The target was a DUF3168 domain-containing protein from an unclassified Paenibacillus, possibly a single domain of the full protein. Its binding site lay mostly on β-strands, where nonpolar and charged side chains sat beside a loop bearing a phenylalanine. The binder was a nanobody. All structures and changes in binding described here were computed, not measured.

Target sequence: MKAIMPTQTALYNFLKGNATLISKVKGVFDEVPQDQAFPYVVFGEFTSTPYKTFGRGGENVEAVIWVCSRYKGFKEAIDIGGVITELLDGDVDTKLTIAGYEHVMTKYKSAQTQRDNDGTTRYAILTFDILVQKQ

Starting nanobody: QVKLQESGGGLVQPGESLTLSCAVSVRLSSLAGMGWYRQAPGKQREMVASILANGYTNYLDSVKGRFTVSRDNTKNTVKLQMNSLKPEDTAIYYCNAAELSSSDLLDYWGQGTQVTVSS

Predicted starting complex, target first:
């Protein structure tokens, strides 16, 4: 679990620094403030699994990112989710600055849409694998 | 399914050089890492050199300065340049690739190529 917080911090800084994403959302959060205006991005669960291949230790950090929207229909959530996916699901060109780790790669894993029980909120729930290696 | 095919092995004298090559059936940019392992008779397989998706390389201590791993993303090949070969480098050399698939790091292996350094 040592890579989780550095990875989440790097994701936060990366997403918050992207002008296209920030123009489409009211914020990017770990903890959503009370009465936060929609749409916004919030981090979900992070899971870490160690690996020892390639002669140096590292972790695969599975990151869940939620897009939250109250636009009528899923279009807004899907559009914002698409922006995040294009930013993160990359070849070696996408670099995250992760304190104490080298960023090896980020790979898109899955996405799903969901409505909540209040009937008004739509989600796009994105999952990425972020492979890191100890410096 | 990732397929790997090694070439370039052979018999050489101490101090000579060989270049091993590995043809990879997928784009190298889709792989988390690639590398070379070797296994001598009666010994466990050991990592010789690796190159990760971000370009970082790692080497077995006994080959540092003599061996160089590299990749050519346009030809989908990984190479091992082996210089100053010694009898203790005699082994079957295997190309390896690792794919990150749905949170699992999956290993793929070639058939191996024999390198023999005469004593």
């Amino acid at each position: 679990m040592k890579a989780i917080m550095p990875t989440q911090t790097a994701l936060y800084n990366f997403l918050k620094g992207n002008a296209t994403l920030i123009s489409k959302v009211k914020g990017v959060f770990d903890e959503v403030p009370q009465d936060q205006a929609f749409p916004y991005v919030v981090f979900g669960e992070f899971t870490s699994t160690p690996y020892k291949t390639f002669g140096r230790g590292g972790e695969n950090v599975e990151a869940v990112i939620w897009v939250c929207s109250r636009y009528k229909g899923f279009k807004e959530a899907i559009d914002i989710g698409g922006v995040i996916t294009e930013l993160l699901d990359g070849d070696v060109d996408t670099k995250l600055t992760i304190a104490g780790y080298e960023h090896v790669m980020t790979k898109y894993k899955s996405a799903q849409t969901q409505r909540d029980n209040d009937g008004t909120t739509r989600y796009a729930i994105l999952t990425f694998d972020i492979l890191v290696q100890k410096q | 399914q990732v397929k790997l095919q090694e070439s370039g092995g052979g018999l050489v004298q101490p101090g000579e050089s060989l270049t091993l090559s590995c043809a990879v059936s997928v784009r190298l940019s889709s792989l988390a890492g690639m590398g070379w392992y070797r296994q001598a008779p009666g010994k466990q397989r050991e990592m010789v050199a690796s190159i990760l998706a971000n370009g970082y390389t790692n080497y077995l201590d006994s080959v540092k300065g003599r061996f160089t791993v590299s990749r050519d993303n346009t030809k989908n090949t990984v190479k091992l340049q082996m210089n100053s070969l010694k009898p203790e480098d005699t082994a079957i050399y295997y190309c390896n690739a690792a794919e990150l698939s749905s949170s699992d790091l999956l290993d793929y292996w070639g058939q191996g190529t024999q390198v023999t350094v005469s004593s």

Residues are numbered sequentially along each chain, not by an antibody scheme. Initially the binder's CDR2 loop met target Phe54, Arg56 and Val104, while CDR3 reached Met105, Lys107, Lys109 and Asp129. Each variant was built on, and compared with, the best design so far, called the parent.

The first variant combined A98W and L105W in CDR3. Ala98 had rested against target Phe54, and Leu105 against Tyr51 and Leu131. The calculation strongly disfavored the pair. The nanobody adopted a different pose, with Trp98 hydrogen-bonded to target Asn13 and Trp105 only grazing Asp30. The original interface probably could not accommodate both bulky rings.

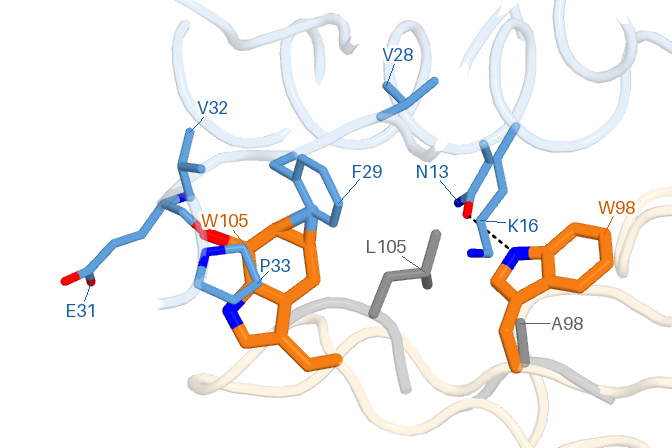
A98W and L105W near target Asn13, Lys16 and Phe29, with the old binder laid onto the new pose, old side chains gray, new ones orange and target residues blue. In every panel, a dashed line is a polar contact in that particular model; the text follows the consensus of the predictions, so the two can differ.

Y56P and L100N came next. Tyr56 had touched target Glu102, while Leu100 lay against Met105 and Asp129 and made a backbone hydrogen bond to Lys107. This variant was heavily disfavored. Pro56 still met the glutamate, but Asn100 kept only the backbone bond. Lost leucine packing or proline's restriction of the backbone could have been responsible.

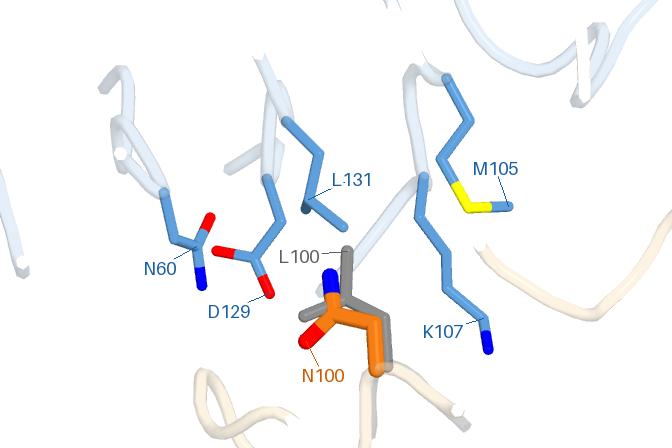
L100N among target Met105, Lys107, Asp129 and Leu131.

S103Y replaced a CDR3 serine that hydrogen-bonded to target Lys109 and Asp129. The change was disfavored by the calculation. Tyr103 found no lasting contact, although binder Ser102 gained a backbone bond to the lysine. Tyrosine also has a hydroxyl, but apparently carried it too far from the backbone to stand in for serine.

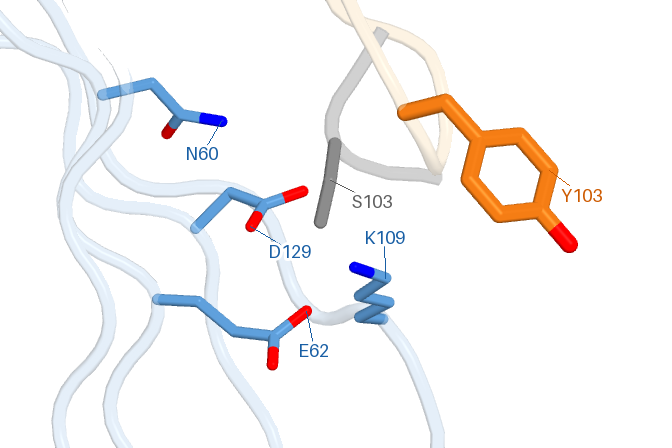
S103Y beside target Asn60, Glu62, Lys109 and Asp129.

L52I and A53N altered neighbors in CDR2. Leu52 had contacted target Phe54, Val104 and Gln133, whereas Ala53 only brushed Val92, Val104 and Met105. The calculation favored this variant, and it became the parent. Ile52 kept the leucine's partners, and Asn53 settled against target Val104. New hydrogen bonds linked binder Asn54 to target Glu102 and the backbone of binder Ser103 to target Asn60. A closer fit may have helped, though neither change was tested alone.

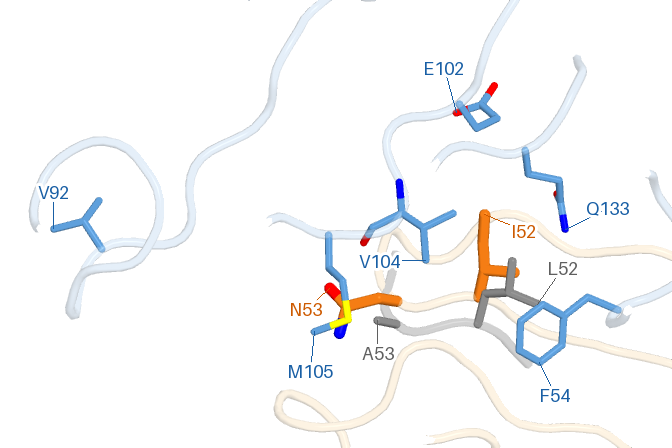
L52I and A53N with target Phe54, Val104, Met105 and Gln133.

L31I was then paired with N53H. Leu31, in CDR1, had scarcely reached target Met105, and Asn53 had leaned on Val104. The result was strongly disfavored. His53 contacted both of those target residues and hydrogen-bonded to the valine's backbone, but binder Ile52 lost target Gln133 and the contacts around Phe54 shifted. These exchanges did not clearly explain so large a penalty.

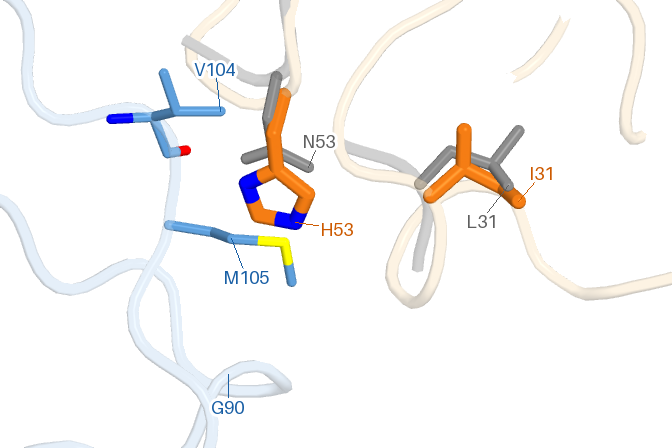
N53H and L31I near target Gly90, Val104 and Met105.

Another variant carried N54D and L100F. Binder Asn54 had hydrogen-bonded to target Glu102 and the backbone of His103; Leu100 had engaged Met105 and Lys107. The calculation disfavored it by a wide margin. Asp54 formed a salt bridge with target Lys95 but sat close to the like charge of Glu102. Phe100 packed broadly, yet lost the backbone bond to target Lys107. Either trade could have been costly.

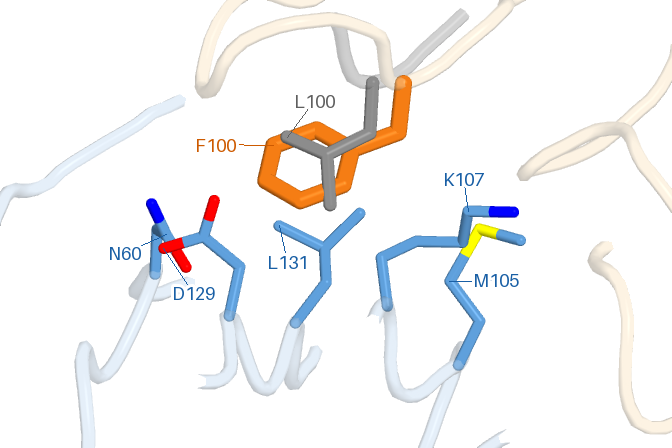
L100F among target Asn60, Lys107, Asp129 and Leu131.

N54D also appeared with G33E, which replaced a CDR1 glycine in faint contact with target Phe54. This combination was strongly disfavored as well. Glu33 reached target Thr53, Phe54 and Gln133, while Asp54 again lay near Lys95 and Glu102. The repetition cast suspicion on aspartate, which cannot donate a side-chain hydrogen bond as asparagine does and would be repelled by the glutamate.

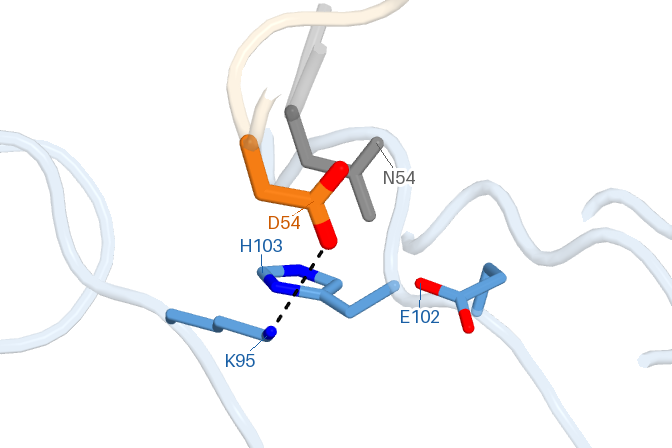
N54D beside target Lys95, Glu102 and His103.

S50H and L100V followed. Ser50, in CDR2, had touched target Phe54 and hydrogen-bonded to its backbone, and Leu100 had met Met105 and Lys107. The pair was markedly disfavored. His50 kept the contact without the bond, and binder Asn58 lost its bonds to the same target loop. Val100 touched target Asp129 and Leu131 instead of the leucine's partners. Crowding at the loop and valine's shorter reach were both plausible causes.

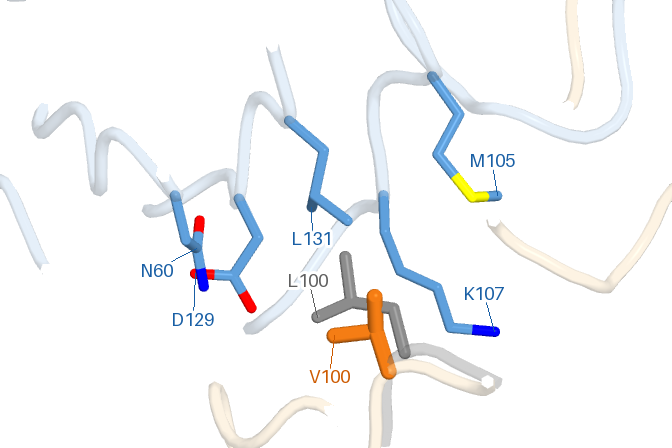
L100V with target Met105, Lys107, Asp129 and Leu131.

A32V changed a CDR1 alanine lying against target Phe54, and T57I a CDR2 threonine with no stable target contact. The calculation disfavored them together. Val32 contacted target Met105 and Leu131 instead, and Ile57 remained unengaged. Binder Ile52 lost target Phe54 and Gln133, suggesting that the added bulk disturbed nearby packing.

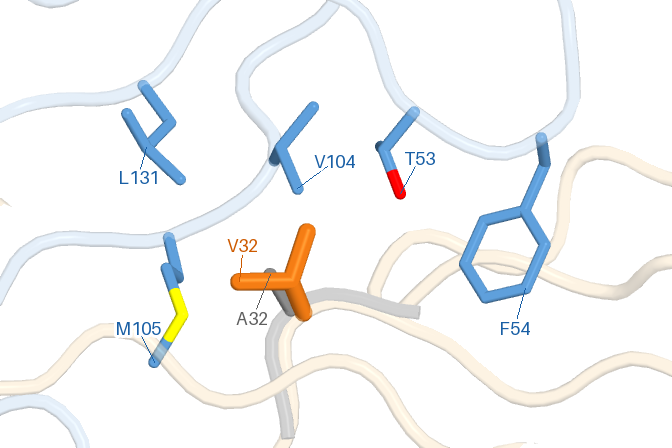
A32V near target Phe54, Met105 and Leu131.

I52T was combined with S103W. Ile52 had lain against target Phe54, Val104 and Gln133, while Ser103 hydrogen-bonded to Asn60, Lys109 and Asp129. This variant was strongly disfavored. Thr52 no longer reached the glutamine, and Trp103 exchanged all of the serine's bonds for contact with target Glu62. As with tyrosine, a large ring seemed ill suited to this polar niche, though the threonine may have contributed.

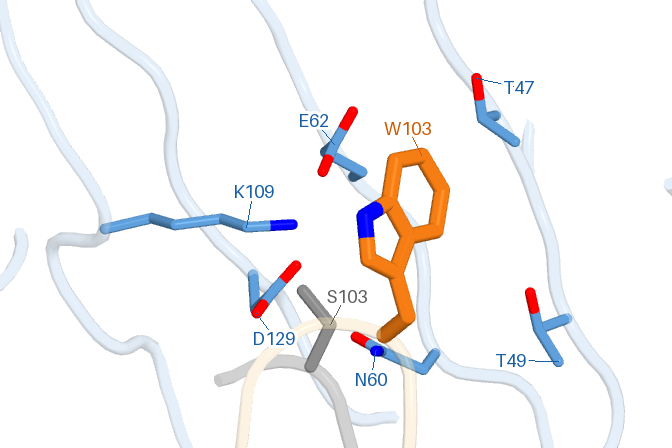
S103W among target Asn60, Glu62, Lys109 and Asp129.

S29N and L31A changed CDR1 residues that had each only skimmed target Met105. The calculation weighed heavily against the variant. Asn29 had no persistent partner, and Ala31 stayed marginal. Binder Ser30 gained a hydrogen bond to target Lys107, while binder Leu100 lost its own. CDR1 may therefore have mattered indirectly, by supporting CDR3.

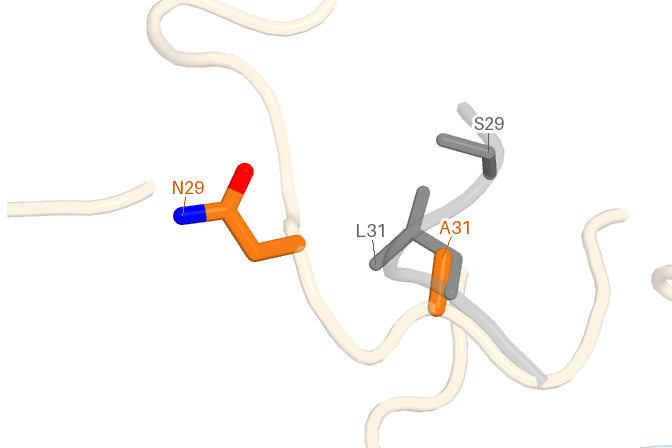
L31A and S29N, with no target residue near enough to be drawn.

In CDR3, L100S was joined with S102D. Leu100 had contacted target Met105 and Lys107, and Ser102 had just grazed Asp129. These changes were strongly disfavored. Ser100 kept the backbone bond to target Lys107 and touched Leu131, but lost Met105; Asp102 remained peripheral. Reduced nonpolar surface, or an added negative charge near the target aspartate, might have accounted for the result.

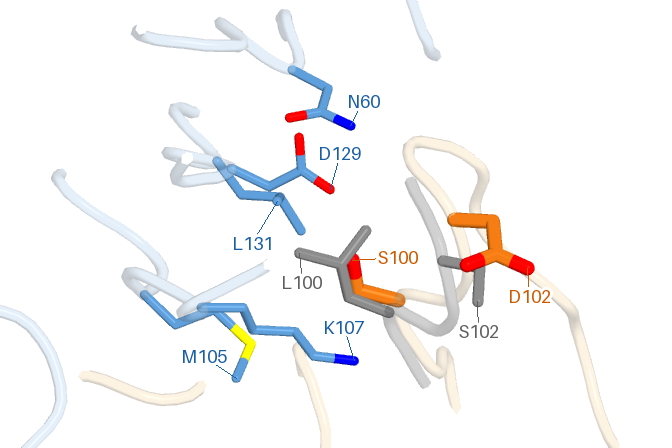
L100S and S102D near target Met105, Lys107, Asp129 and Leu131.

S50G and Y56N were made together in CDR2. Ser50 had hydrogen-bonded to the backbone of target Phe54, and Tyr56 had rested on target Arg56 and Glu102. The variant was favored by the calculation, and both changes were carried forward. Asn56 stayed against the arginine and hydrogen-bonded to target Glu102 and Gln133. Gly50 gave up the serine's bond, and target Phe54 exchanged binder Ala32 and Ile52 for the framework residues Tyr37 and Met47. Those framework contacts had also appeared in disfavored variants, so they were not sufficient alone. The new polar bonds, or extra room beside the loop, may have made the difference.

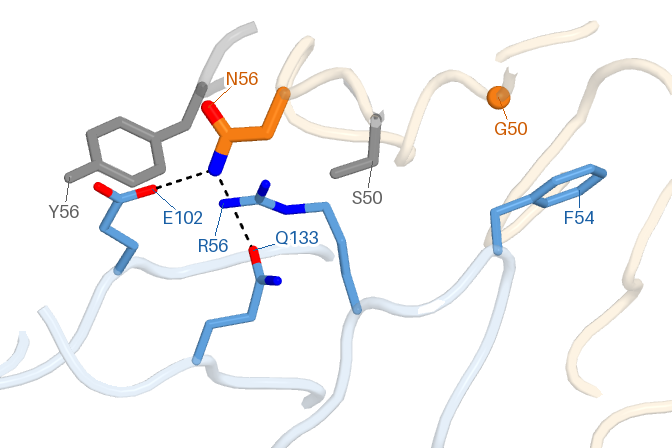
Y56N and S50G with target Phe54, Arg56, Glu102 and Gln133.

The next changes were N56Q and N58F. Both binder asparagines had touched target Arg56, with Asn56 bonded to Glu102 and Gln133 and Asn58 to the backbone of Phe54. The calculation strongly disfavored the pair. Gln56 merely touched the glutamate, and Phe58 lay against target Phe54 and Arg56. Packing had replaced hydrogen bonding at both positions, probably a poor exchange.

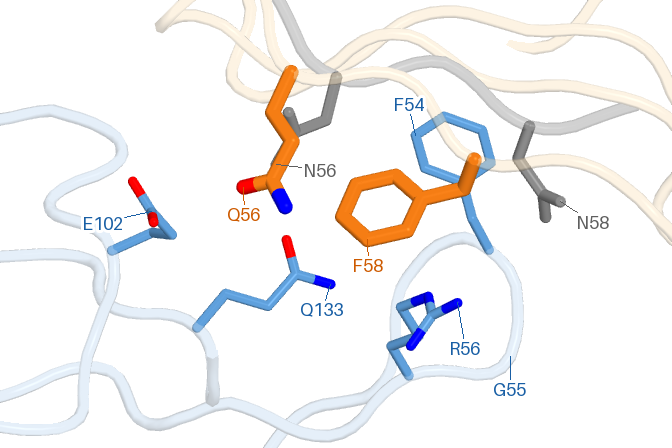
N58F and N56Q beside target Phe54, Arg56, Glu102 and Gln133.

L100Q was tested alone. In this parent, Leu100 spanned target Met105, Lys107, Asp129 and Leu131. The change was sharply disfavored. Gln100 retained the backbone bond to target Lys107 and gained a hydrogen bond to Asp129, but left Met105, and binder Ser103 lost its bonds to that aspartate. The amide seemed to compete with the serine while sacrificing nonpolar contact.

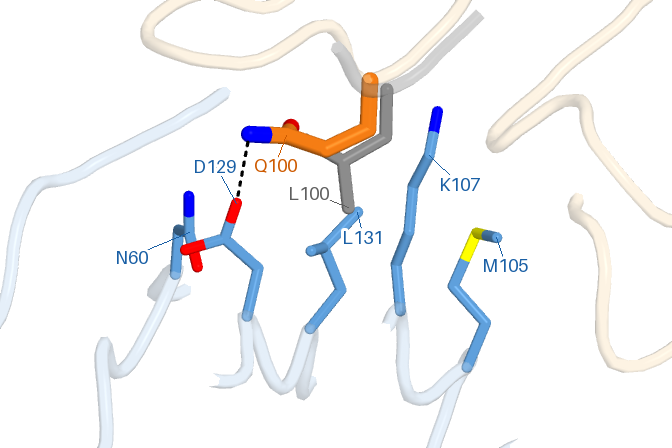
L100Q among target Met105, Lys107, Asp129 and Leu131.

I52Y replaced an isoleucine that now touched target Thr53, Arg56 and Val104. The calculation favored it, making this the new parent. Tyr52 hydrogen-bonded to the backbone of target Thr53 and Phe54 and lay against both, as well as Arg56 and Gln133. Binder Ala98 also gained contact with target Phe54. A ring that both filled space and bonded to the backbone apparently outweighed the loss of the bonds from binder Asn54 and Asn56 to target Glu102.

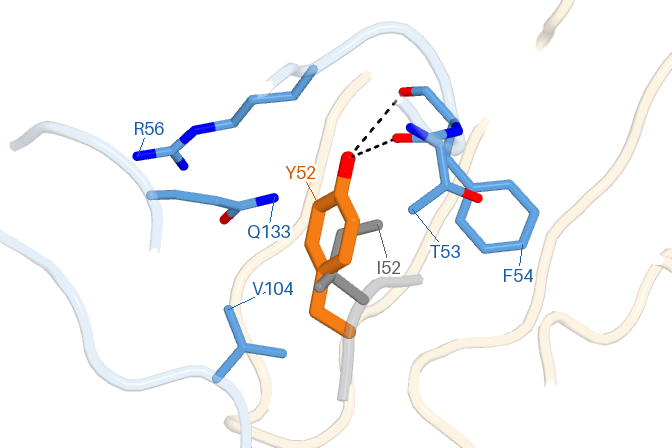
I52Y with target Thr53, Phe54, Arg56, Val104 and Gln133.

L31I was paired with S102F. Leu31 had only brushed target Met105, as Ser102 had Lys109 and Asp129. This variant was disfavored. The new side chains remained just as peripheral, but binder Ala98 lost target Phe54 and binder Leu100 lost its backbone bond to target Lys107. The effect was presumably indirect, perhaps a shift in CDR3.

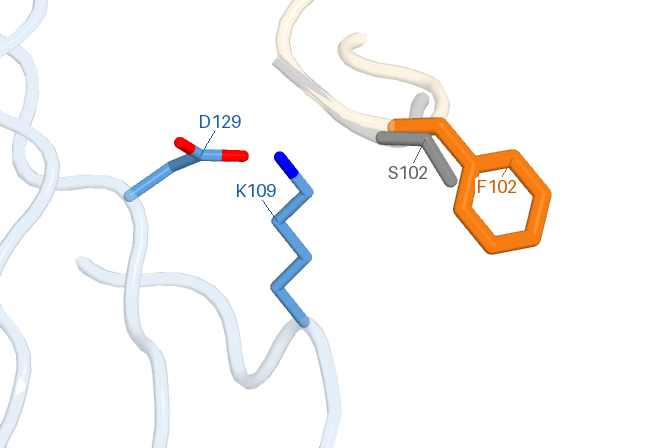
S102F near target Lys109 and Asp129.

The best design was thus the I52Y variant, which differed from the start by S50G, L52Y, A53N and Y56N. The calculation strongly favored it over the starting nanobody, and its interface was predicted with confidence.

Final nanobody: QVKLQESGGGLVQPGESLTLSCAVSVRLSSLAGMGWYRQAPGKQREMVAGIYNNGNTNYLDSVKGRFTVSRDNTKNTVKLQMNSLKPEDTAIYYCNAAELSSSDLLDYWGQGTQVTVSS

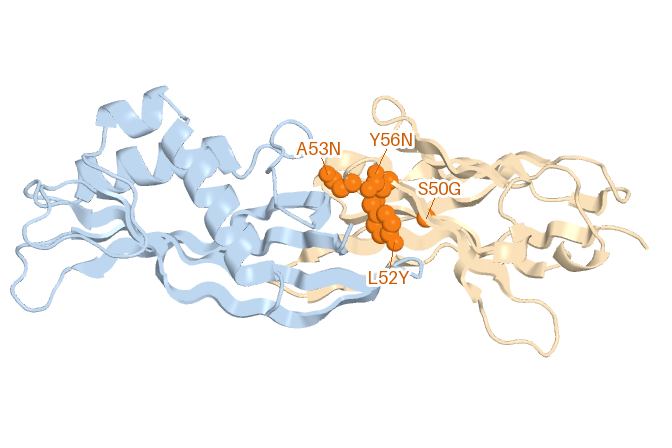
The whole final complex, with the target pale blue, the binder pale orange and the side chains that differ from the start as orange spheres.

Overall, the predictions favored a binder that surrounded target Phe54 and hydrogen-bonded to the backbone there. Binder Tyr37, Met47, Asn96 and Ala98 provided packing, while Tyr52 and Asn58 supplied the bonds. Glycine at binder position 50 and asparagine at 56 were favored as a pair. Nearby, binder Asn53 covered target Val104 and Met105, and the neutral Asn54 bonded to the backbone of target His103.

In CDR3, the predictions favored leucine at position 100, lying across target Met105 and Leu131 with its backbone bonded to Lys107, and a small serine at 103 to engage target Lys109 and Asp129. The clearest things to avoid were glutamine at 100 and an aromatic ring at 103. Paired changes also argued, less directly, against other replacements of binder Leu100, aspartate at 54, tryptophans at 98 and 105, and alterations to CDR1, even where that loop hardly met the target.